# Designing a minibinder for an Oscillospiraceae cupin

The target is a cupin domain-containing protein from Oscillospiraceae.

Target sequence: MELKHPVTGRETGGQFSYHLVRVAPGKAIGTHVHQAQLETHEVLAGSGACVSGGVRLDYAPGVVSILPQGELHEVTAGPEGLCLFAKFIPALL

Starting binder: SLMEEFIKAMKEFVKVVRKILKKGRMTKEDREELEKLQKKLTKLRKKIIENEDFSVEDFIKLIRKFFAS

Structure prediction before any mutation:
Amino acid sequence: MELKHPVTGRETGGQFSYHLVRVAPGKAIGTHVHQAQLETHEVLAGSGACVSGGVRLDYAPGVVSILPQGELHEVTAGPEGLCLFAKFIPALL
Amino acid sequence: SLMEEFIKAMKEFVKVVRKILKKGRMTKEDREELEKLQKKLTKLRKKIIENEDFSVEDFIKLIRKFFAS
Repeated sequence: MELKHPVTGRETGGQFSYHLVRVAPGKAIGTHVHQAQLETHEVLAGSGACVSGGVRLDYAPGVVSILPQGELHEVTAGPEGLCLFAKFIPALL
Repeated sequence: SLMEEFIKAMKEFVKVVRKILKKGRMTKEDREELEKLQKKLTKLRKKIIENEDFSVEDFIKLIRKFFAS
């Protein structure tokens, strides 16, 4: 899994950050929480799922999700991997 | 331009999120508003990539350039 080509708080004055995220087949971004940020995902390619606040949303190209501040979430990639844009408000990096 | 529309929509998205964070909770109405704005961002991104024959990496570089200036 790799974060690539971020737009960071350096460019945005801390207002948001924007990240290209790739998760390898069968791998996960393990359960975590962002206490300071709202996070969004926009699925670009592949498949997977997000479990947030105990609710599962299947990821496929075109799916979007909004992950509010303080909500635990986990993202898993399907057999073909998962590629998505992640956006953090305020900037994560 | 499509990119100017994208940047404007991104700024509005950020503004709405900052209001939600300040009040400390996200209502159903807030979620619906953000979903509408995010769908607009997605639609504009798809048009920009298609019209310019960009990679997703090219698109991110363009965002960075707009905000870094």

All structures and binding changes here come from a computer model judging predicted interfaces, not from measurement.

## L34W

Q: Does L34W improve or worsen binding to the target?

A: It is predicted to worsen it greatly. In the binder's second helix, Trp34 rests against target Ile66 just as leucine did. However, binder Arg31 loses its hydrogen bond to the Ile66 backbone, and binder Phe13 leaves target Thr40. The bulky ring probably displaces its neighbors. The starting binder remains the parent sequence.

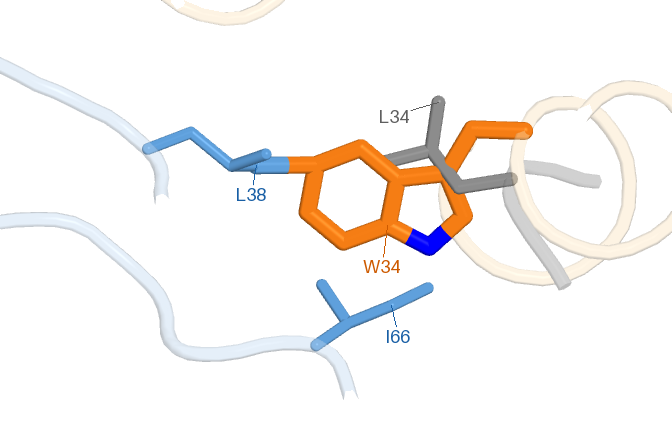
L34W near target Leu38 and Ile66, with the old side chain gray, the new one orange and target residues blue. Throughout, dashed lines are the polar contacts of just the one model drawn; the text goes by what most predictions agree on, which may be fewer bonds.

## F13L/R45K/I60L

Q: What happens to binding if we introduce F13L/R45K/I60L?

A: Predicted binding falls sharply. In the first helix, Leu13 keeps target Ile89 but loses Thr40. In the second, Lys45 preserves the salt bridge to target Glu42, while in the third, Leu60 trades target Leu20 for Pro6. Even conservative changes can disturb a fit, though this variant cannot show which matters most.

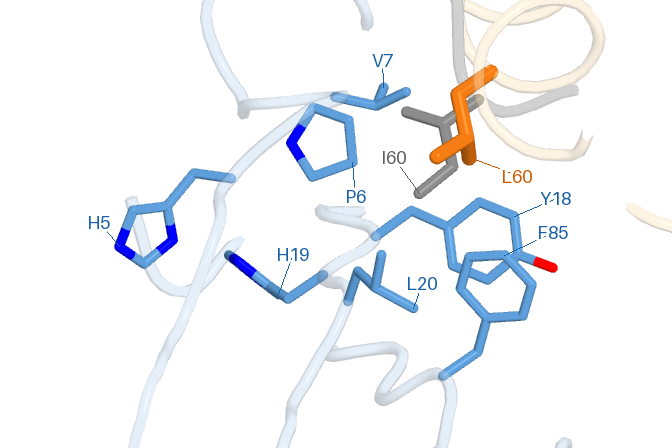
I60L among target Pro6, Tyr18, Leu20 and Phe85.

## I63V

Q: Which binds more strongly, I63V or the parent sequence?

A: The variant appears stronger in the model, so I63V is carried forward. Valine, one carbon smaller, keeps this third-helix position against target Val7 and Tyr18. Binder Val14 now reaches target Gln15 and binder Lys61 reaches His5, although binder Arg64 loses a hydrogen bond to the Pro6 backbone. A smaller nonpolar group may let the helices settle more comfortably.

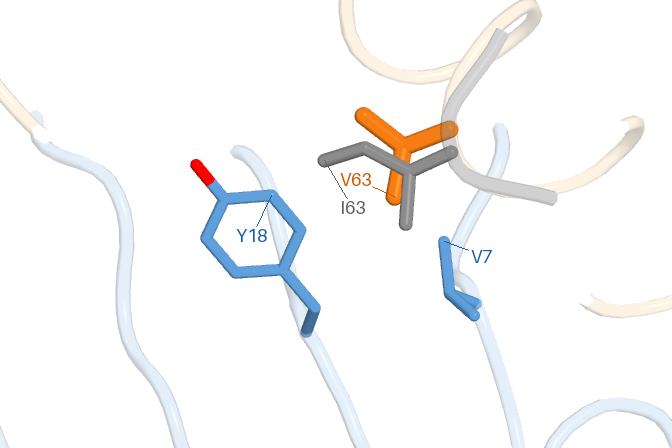
I63V beside target Val7 and Tyr18.

## K61F

Q: Does K61F cost us anything in binding?

A: No, predicted binding holds about level. Lys61, in the third helix, lies against target His5, whereas phenylalanine finds no stable partner. That contact seems dispensable, but with nothing gained, lysine stays.

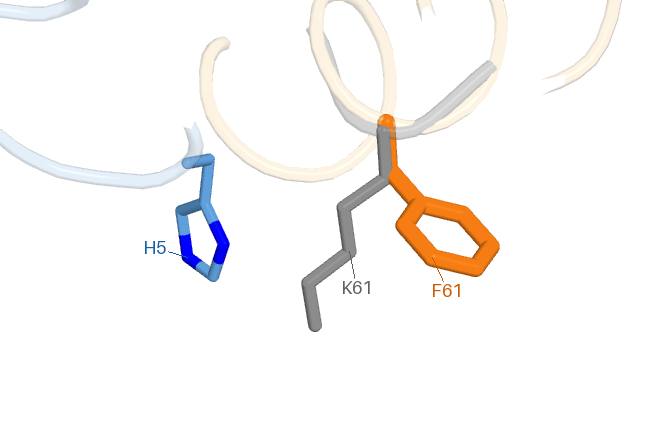
K61F near target His5.

## V63E

Q: Is V63E a help or a hindrance to binding?

A: The model makes it a major hindrance. Glu63 hydrogen-bonds to target Tyr18 but gives up Val7, and binder Met10 loses Tyr18. One hydrogen bond probably cannot repay the cost of stripping water from a charge in this nonpolar patch.

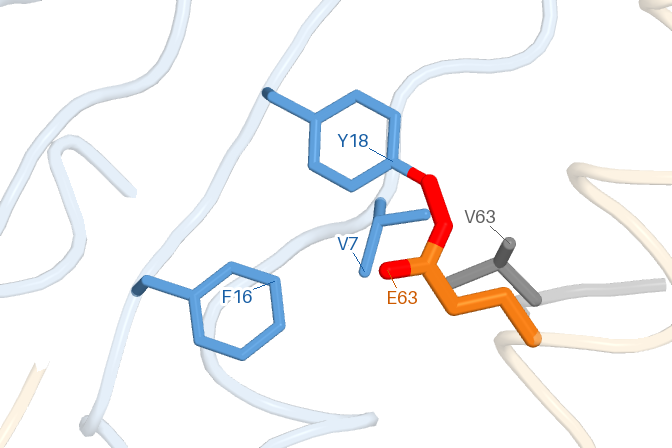
V63E with target Val7, Phe16 and Tyr18.

## R18N/L21N/E35V

Q: Suppose we make R18N/L21N/E35V. How does binding respond?

A: Predicted binding increases, and all three changes join the parent sequence. Late in the first helix, Leu21 lay against target Gln69 and Ile89. Asn21 keeps Gln69 and uses its amide to hydrogen-bond to the Ile89 backbone. Binder position 18 only grazes target Gln15 and Ile89, and position 35 only grazes Ile66, both before and after. The new bond is a plausible explanation, but no change is tested alone.

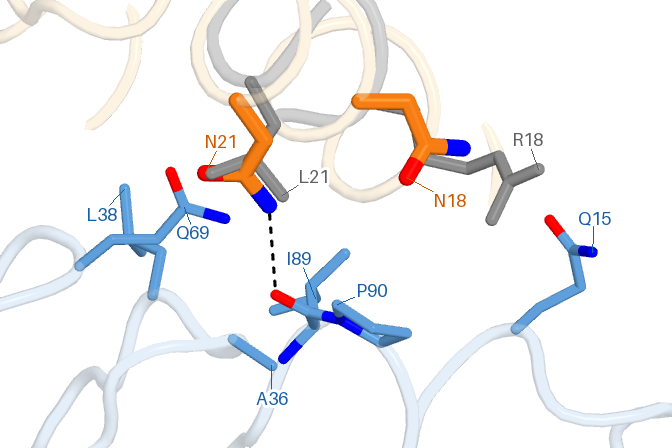
L21N and R18N near target Gln15, Gln69 and Ile89.

## V56P/I60L/R64A

Q: How does V56P/I60L/R64A rank against the parent sequence?

A: The parent is predicted to bind more strongly. All three changes lie in the third helix. Pro56 retains target Leu20, Leu44 and Phe85, Leu60 exchanges His5 for Pro6, and Ala64 still meets Val7 and Glu11. Binder Phe59, however, loses target Tyr18 and Phe85, suggesting that the changes together unsettle this helix.

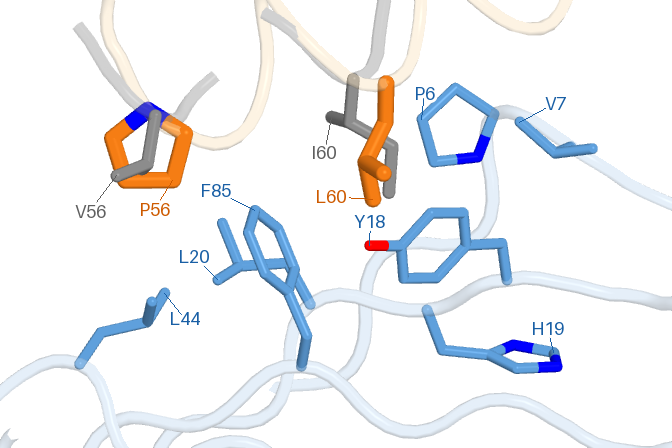
I60L and V56P near target Tyr18, Leu20, Leu44 and Phe85.

## F13L/V17A/R64A

Q: Is there a binding penalty for F13L/V17A/R64A?

A: Yes, a large predicted one, and the binder shifts on the target. Leu13 loses target Lys87 while picking up Leu38 and Ile66. Ala17 keeps Leu38 and Ile89 and adds a backbone hydrogen bond to Gln69, but Ala64 leaves Val7 and Glu11. Binder Met10 also loses target Phe16 and Tyr18. Shrinking three side chains may remove bulk that holds the binder in place.

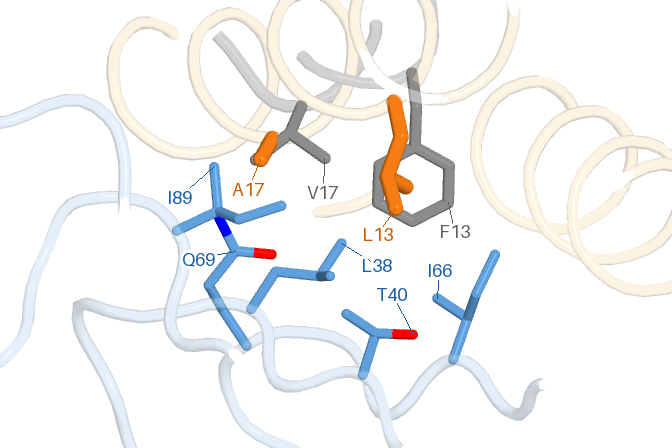
F13L and V17A near target Leu38, Thr40, Gln69 and Ile89, with the old binder overlaid on the new pose.

## E12Q

Q: What effect does E12Q have on binding?

A: Hardly any; the prediction looks neutral. Neither glutamate nor glutamine at this first-helix position holds a contact with the target, so the charge seems to matter little. The parent is unchanged.

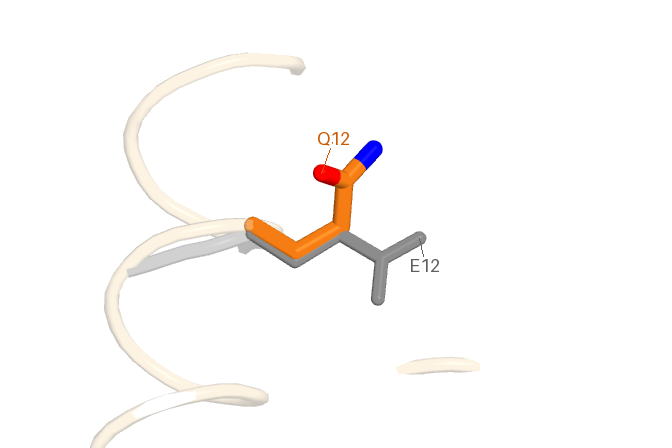
E12Q, with no target residue close enough to draw.

## F13L/I20V/V56P

Q: Where does binding go with F13L/I20V/V56P?

A: It decreases in the model. Leu13 keeps target Ile89 but loses Thr40 and Lys87, and Pro56 loses Phe85. Binder position 20 has no lasting target contact as either isoleucine or valine. Thinner packing in the first and third helices is a likely cause, though their shares cannot be separated.

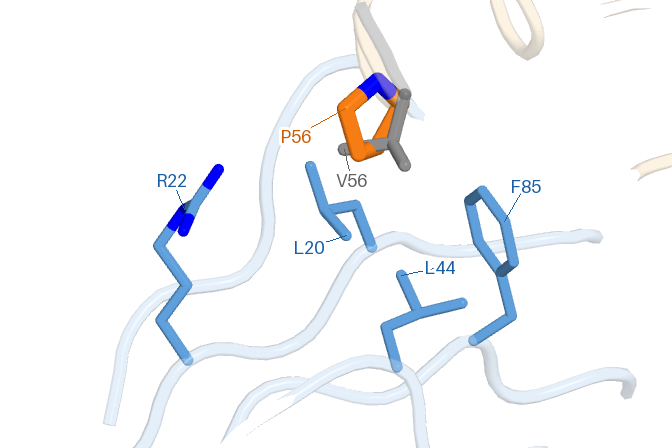
V56P near target Leu20, Leu44 and Phe85.

## M26D/R45I/R64K

Q: Between M26D/R45I/R64K and the parent sequence, which is the stronger binder?

A: The parent, by a wide predicted margin. Its loop residue Met26 covers target Ile66 and Pro68, its Arg45 pairs with Glu42 and leans on Phe85, and its Arg64 meets Val7 and Glu11. The variant cannot be placed reliably, so its contacts are unknown. Putting a charge by a nonpolar patch and removing a salt bridge could both contribute.

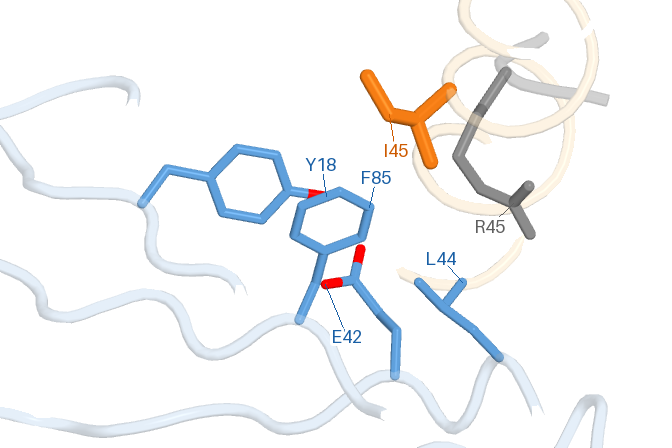
R45I with target Tyr18, Glu42, Leu44 and Phe85.

## R31G/E57L/K61M

Q: Do we give up any binding with R31G/E57L/K61M?

A: Yes, the model predicts a loss. Gly31 has no side chain to replace arginine's hydrogen bond to the target Ile66 backbone. Leu57 keeps target Leu20 but loses His5 and the salt bridge to Arg22, while Met61 leaves His5 and only brushes Pro6. Binder Arg64 gains a salt bridge to target Glu11, apparently too little to compensate.

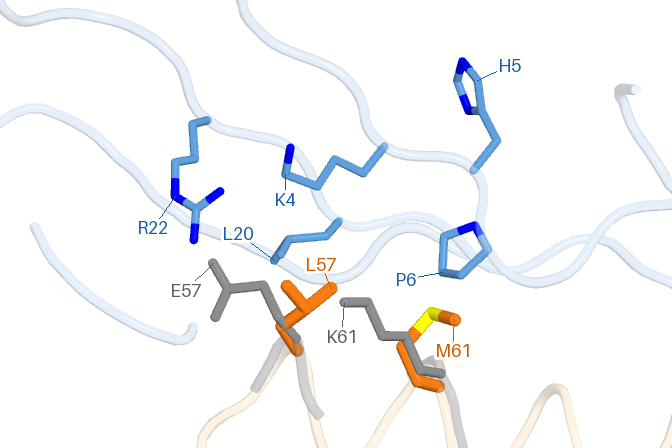
E57L and K61M near target His5, Pro6, Leu20 and Arg22.

## K46R

Q: Does K46R strengthen or weaken binding?

A: Neither; predicted binding is about the same, and lysine stays. Lys46, in the second helix, has no regular partner, and arginine merely skims target Gly62. A salt bridge appears between binder Arg64 and target Glu11 without evident benefit.

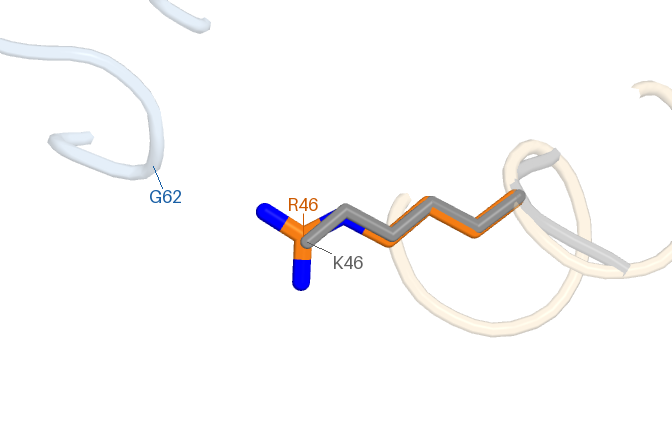
K46R near target Gly62.

## T42Y

Q: What should we expect from T42Y?

A: A decrease in modelled binding. In the second helix, Thr42 hydrogen-bonds to target Glu42. Tyrosine still touches Glu42 but bonds to the Gly62 backbone instead. Farther away, binder Asn21 loses target Gln69 and Ile89, and binder Met26 loses Ile66. The large ring may lever that end of the binder away.

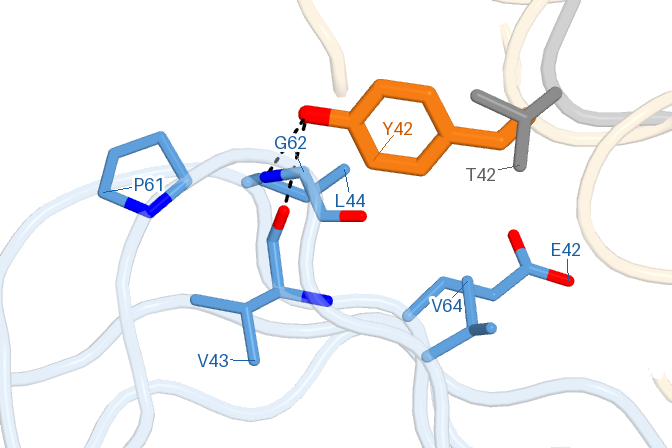
T42Y near target Glu42, Gly62 and Val64.

## S69Q

Q: Which comes out ahead, S69Q or the parent sequence?

A: They look equivalent in the prediction, so serine stays. This is the binder's last residue, and neither side chain engages the target consistently, which probably explains the tolerance.

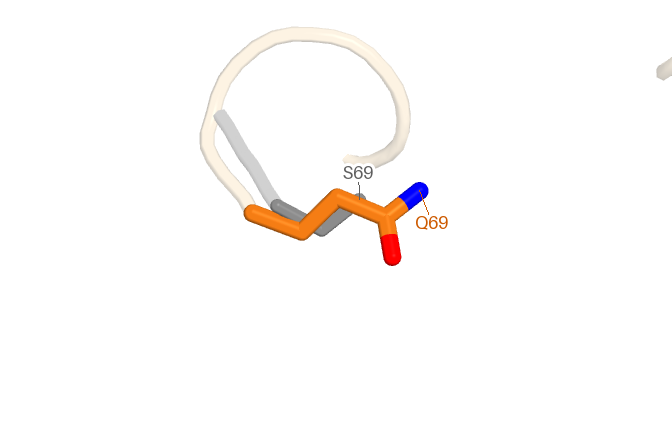
S69Q, with no target residue near enough to show.

## I60A

Q: Does I60A come at a price in binding?

A: Yes, predicted binding is weaker. From the third helix, Ile60 spans target His5, Tyr18, His19, Leu20 and Phe85. Alanine reaches only Pro6 and Phe85. Its lone methyl group probably leaves this largely nonpolar site underfilled.

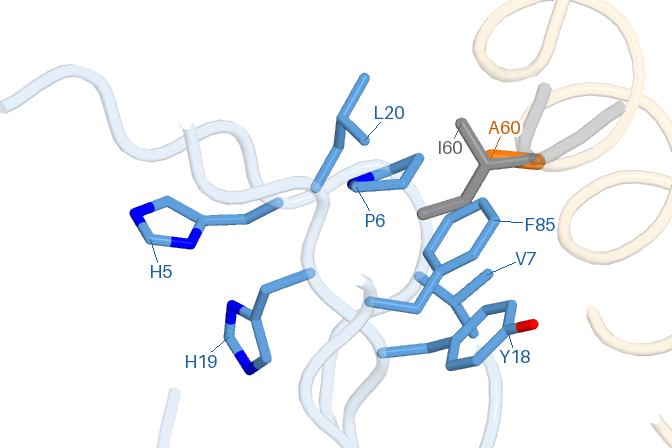
I60A among target His5, Pro6, Tyr18, Leu20 and Phe85.

## F13L

Q: On its own, does F13L improve or worsen binding?

A: It worsens predicted binding severely. Phe13 lies across target Thr40, Lys87 and Ile89, whereas leucine meets Ile66 and Ile89. The broad, flat ring seems to fit in a way leucine cannot. This change may therefore explain much of the loss in the earlier variants carrying it.

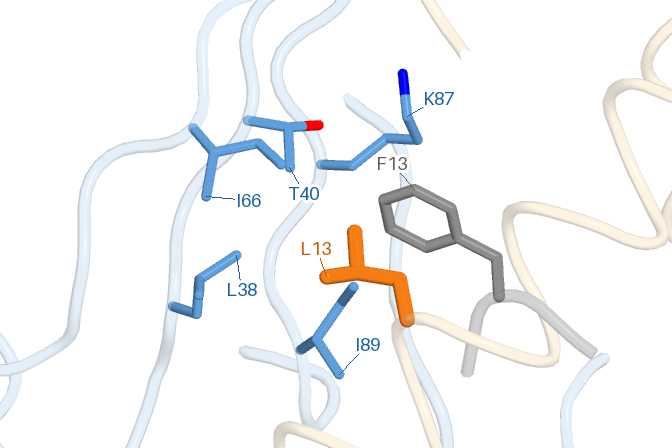
F13L among target Thr40, Ile66, Lys87 and Ile89.

## F59R

Q: If we introduce F59R, what becomes of binding?

A: It drops steeply in the model. In the third helix, Phe59 sits against target Tyr18 and Phe85, and arginine keeps only Phe85. Binder Met10 also loses Tyr18, and binder Glu57 loses its salt bridge to target Arg22. A flexible, charged side chain probably disrupts this aromatic cluster.

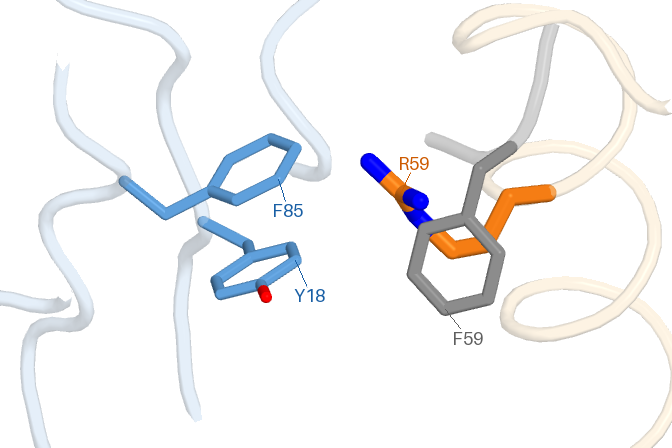
F59R beside target Tyr18 and Phe85.

## What this target wants from a binder

The best design carries R18N/L21N/E35V/I63V and is predicted to bind far better than the starting binder.

Final binder: SLMEEFIKAMKEFVKVVNKINKKGRMTKEDREELVKLQKKLTKLRKKIIENEDFSVEDFIKLVRKFFAS

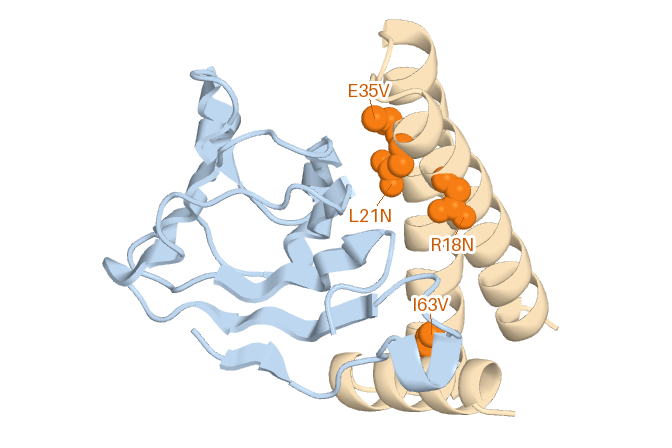
The final complex, with the target pale blue, the binder pale orange and side chains that differ from the start as orange spheres.

The predictions favor well-fitted nonpolar side chains at the heart of the interface. Keep aromatic Phe13 against target Thr40, Lys87 and Ile89, with binder Met10, Val14 and Val17 alongside. Over the target patch of Val7, Tyr18, Leu20 and Phe85, the binder does best with aromatic Phe59, a full-sized Ile60 and a small, nonpolar Val63.

Around this core, the favored design pairs binder Arg45 with target Glu42 and Glu57 with Arg22. Binder Thr42 hydrogen-bonds to Glu42, while Asn21 and Arg31 bond to the target backbone. Apart from Thr42, these polar residues change only in combination, so their individual worth is less certain.

The model disfavors large rings at binder positions 34 and 42, the charges tried at 59 and 63, and smaller side chains at 13 and 60. The single changes at 12, 46, 61 and 69 make little predicted difference.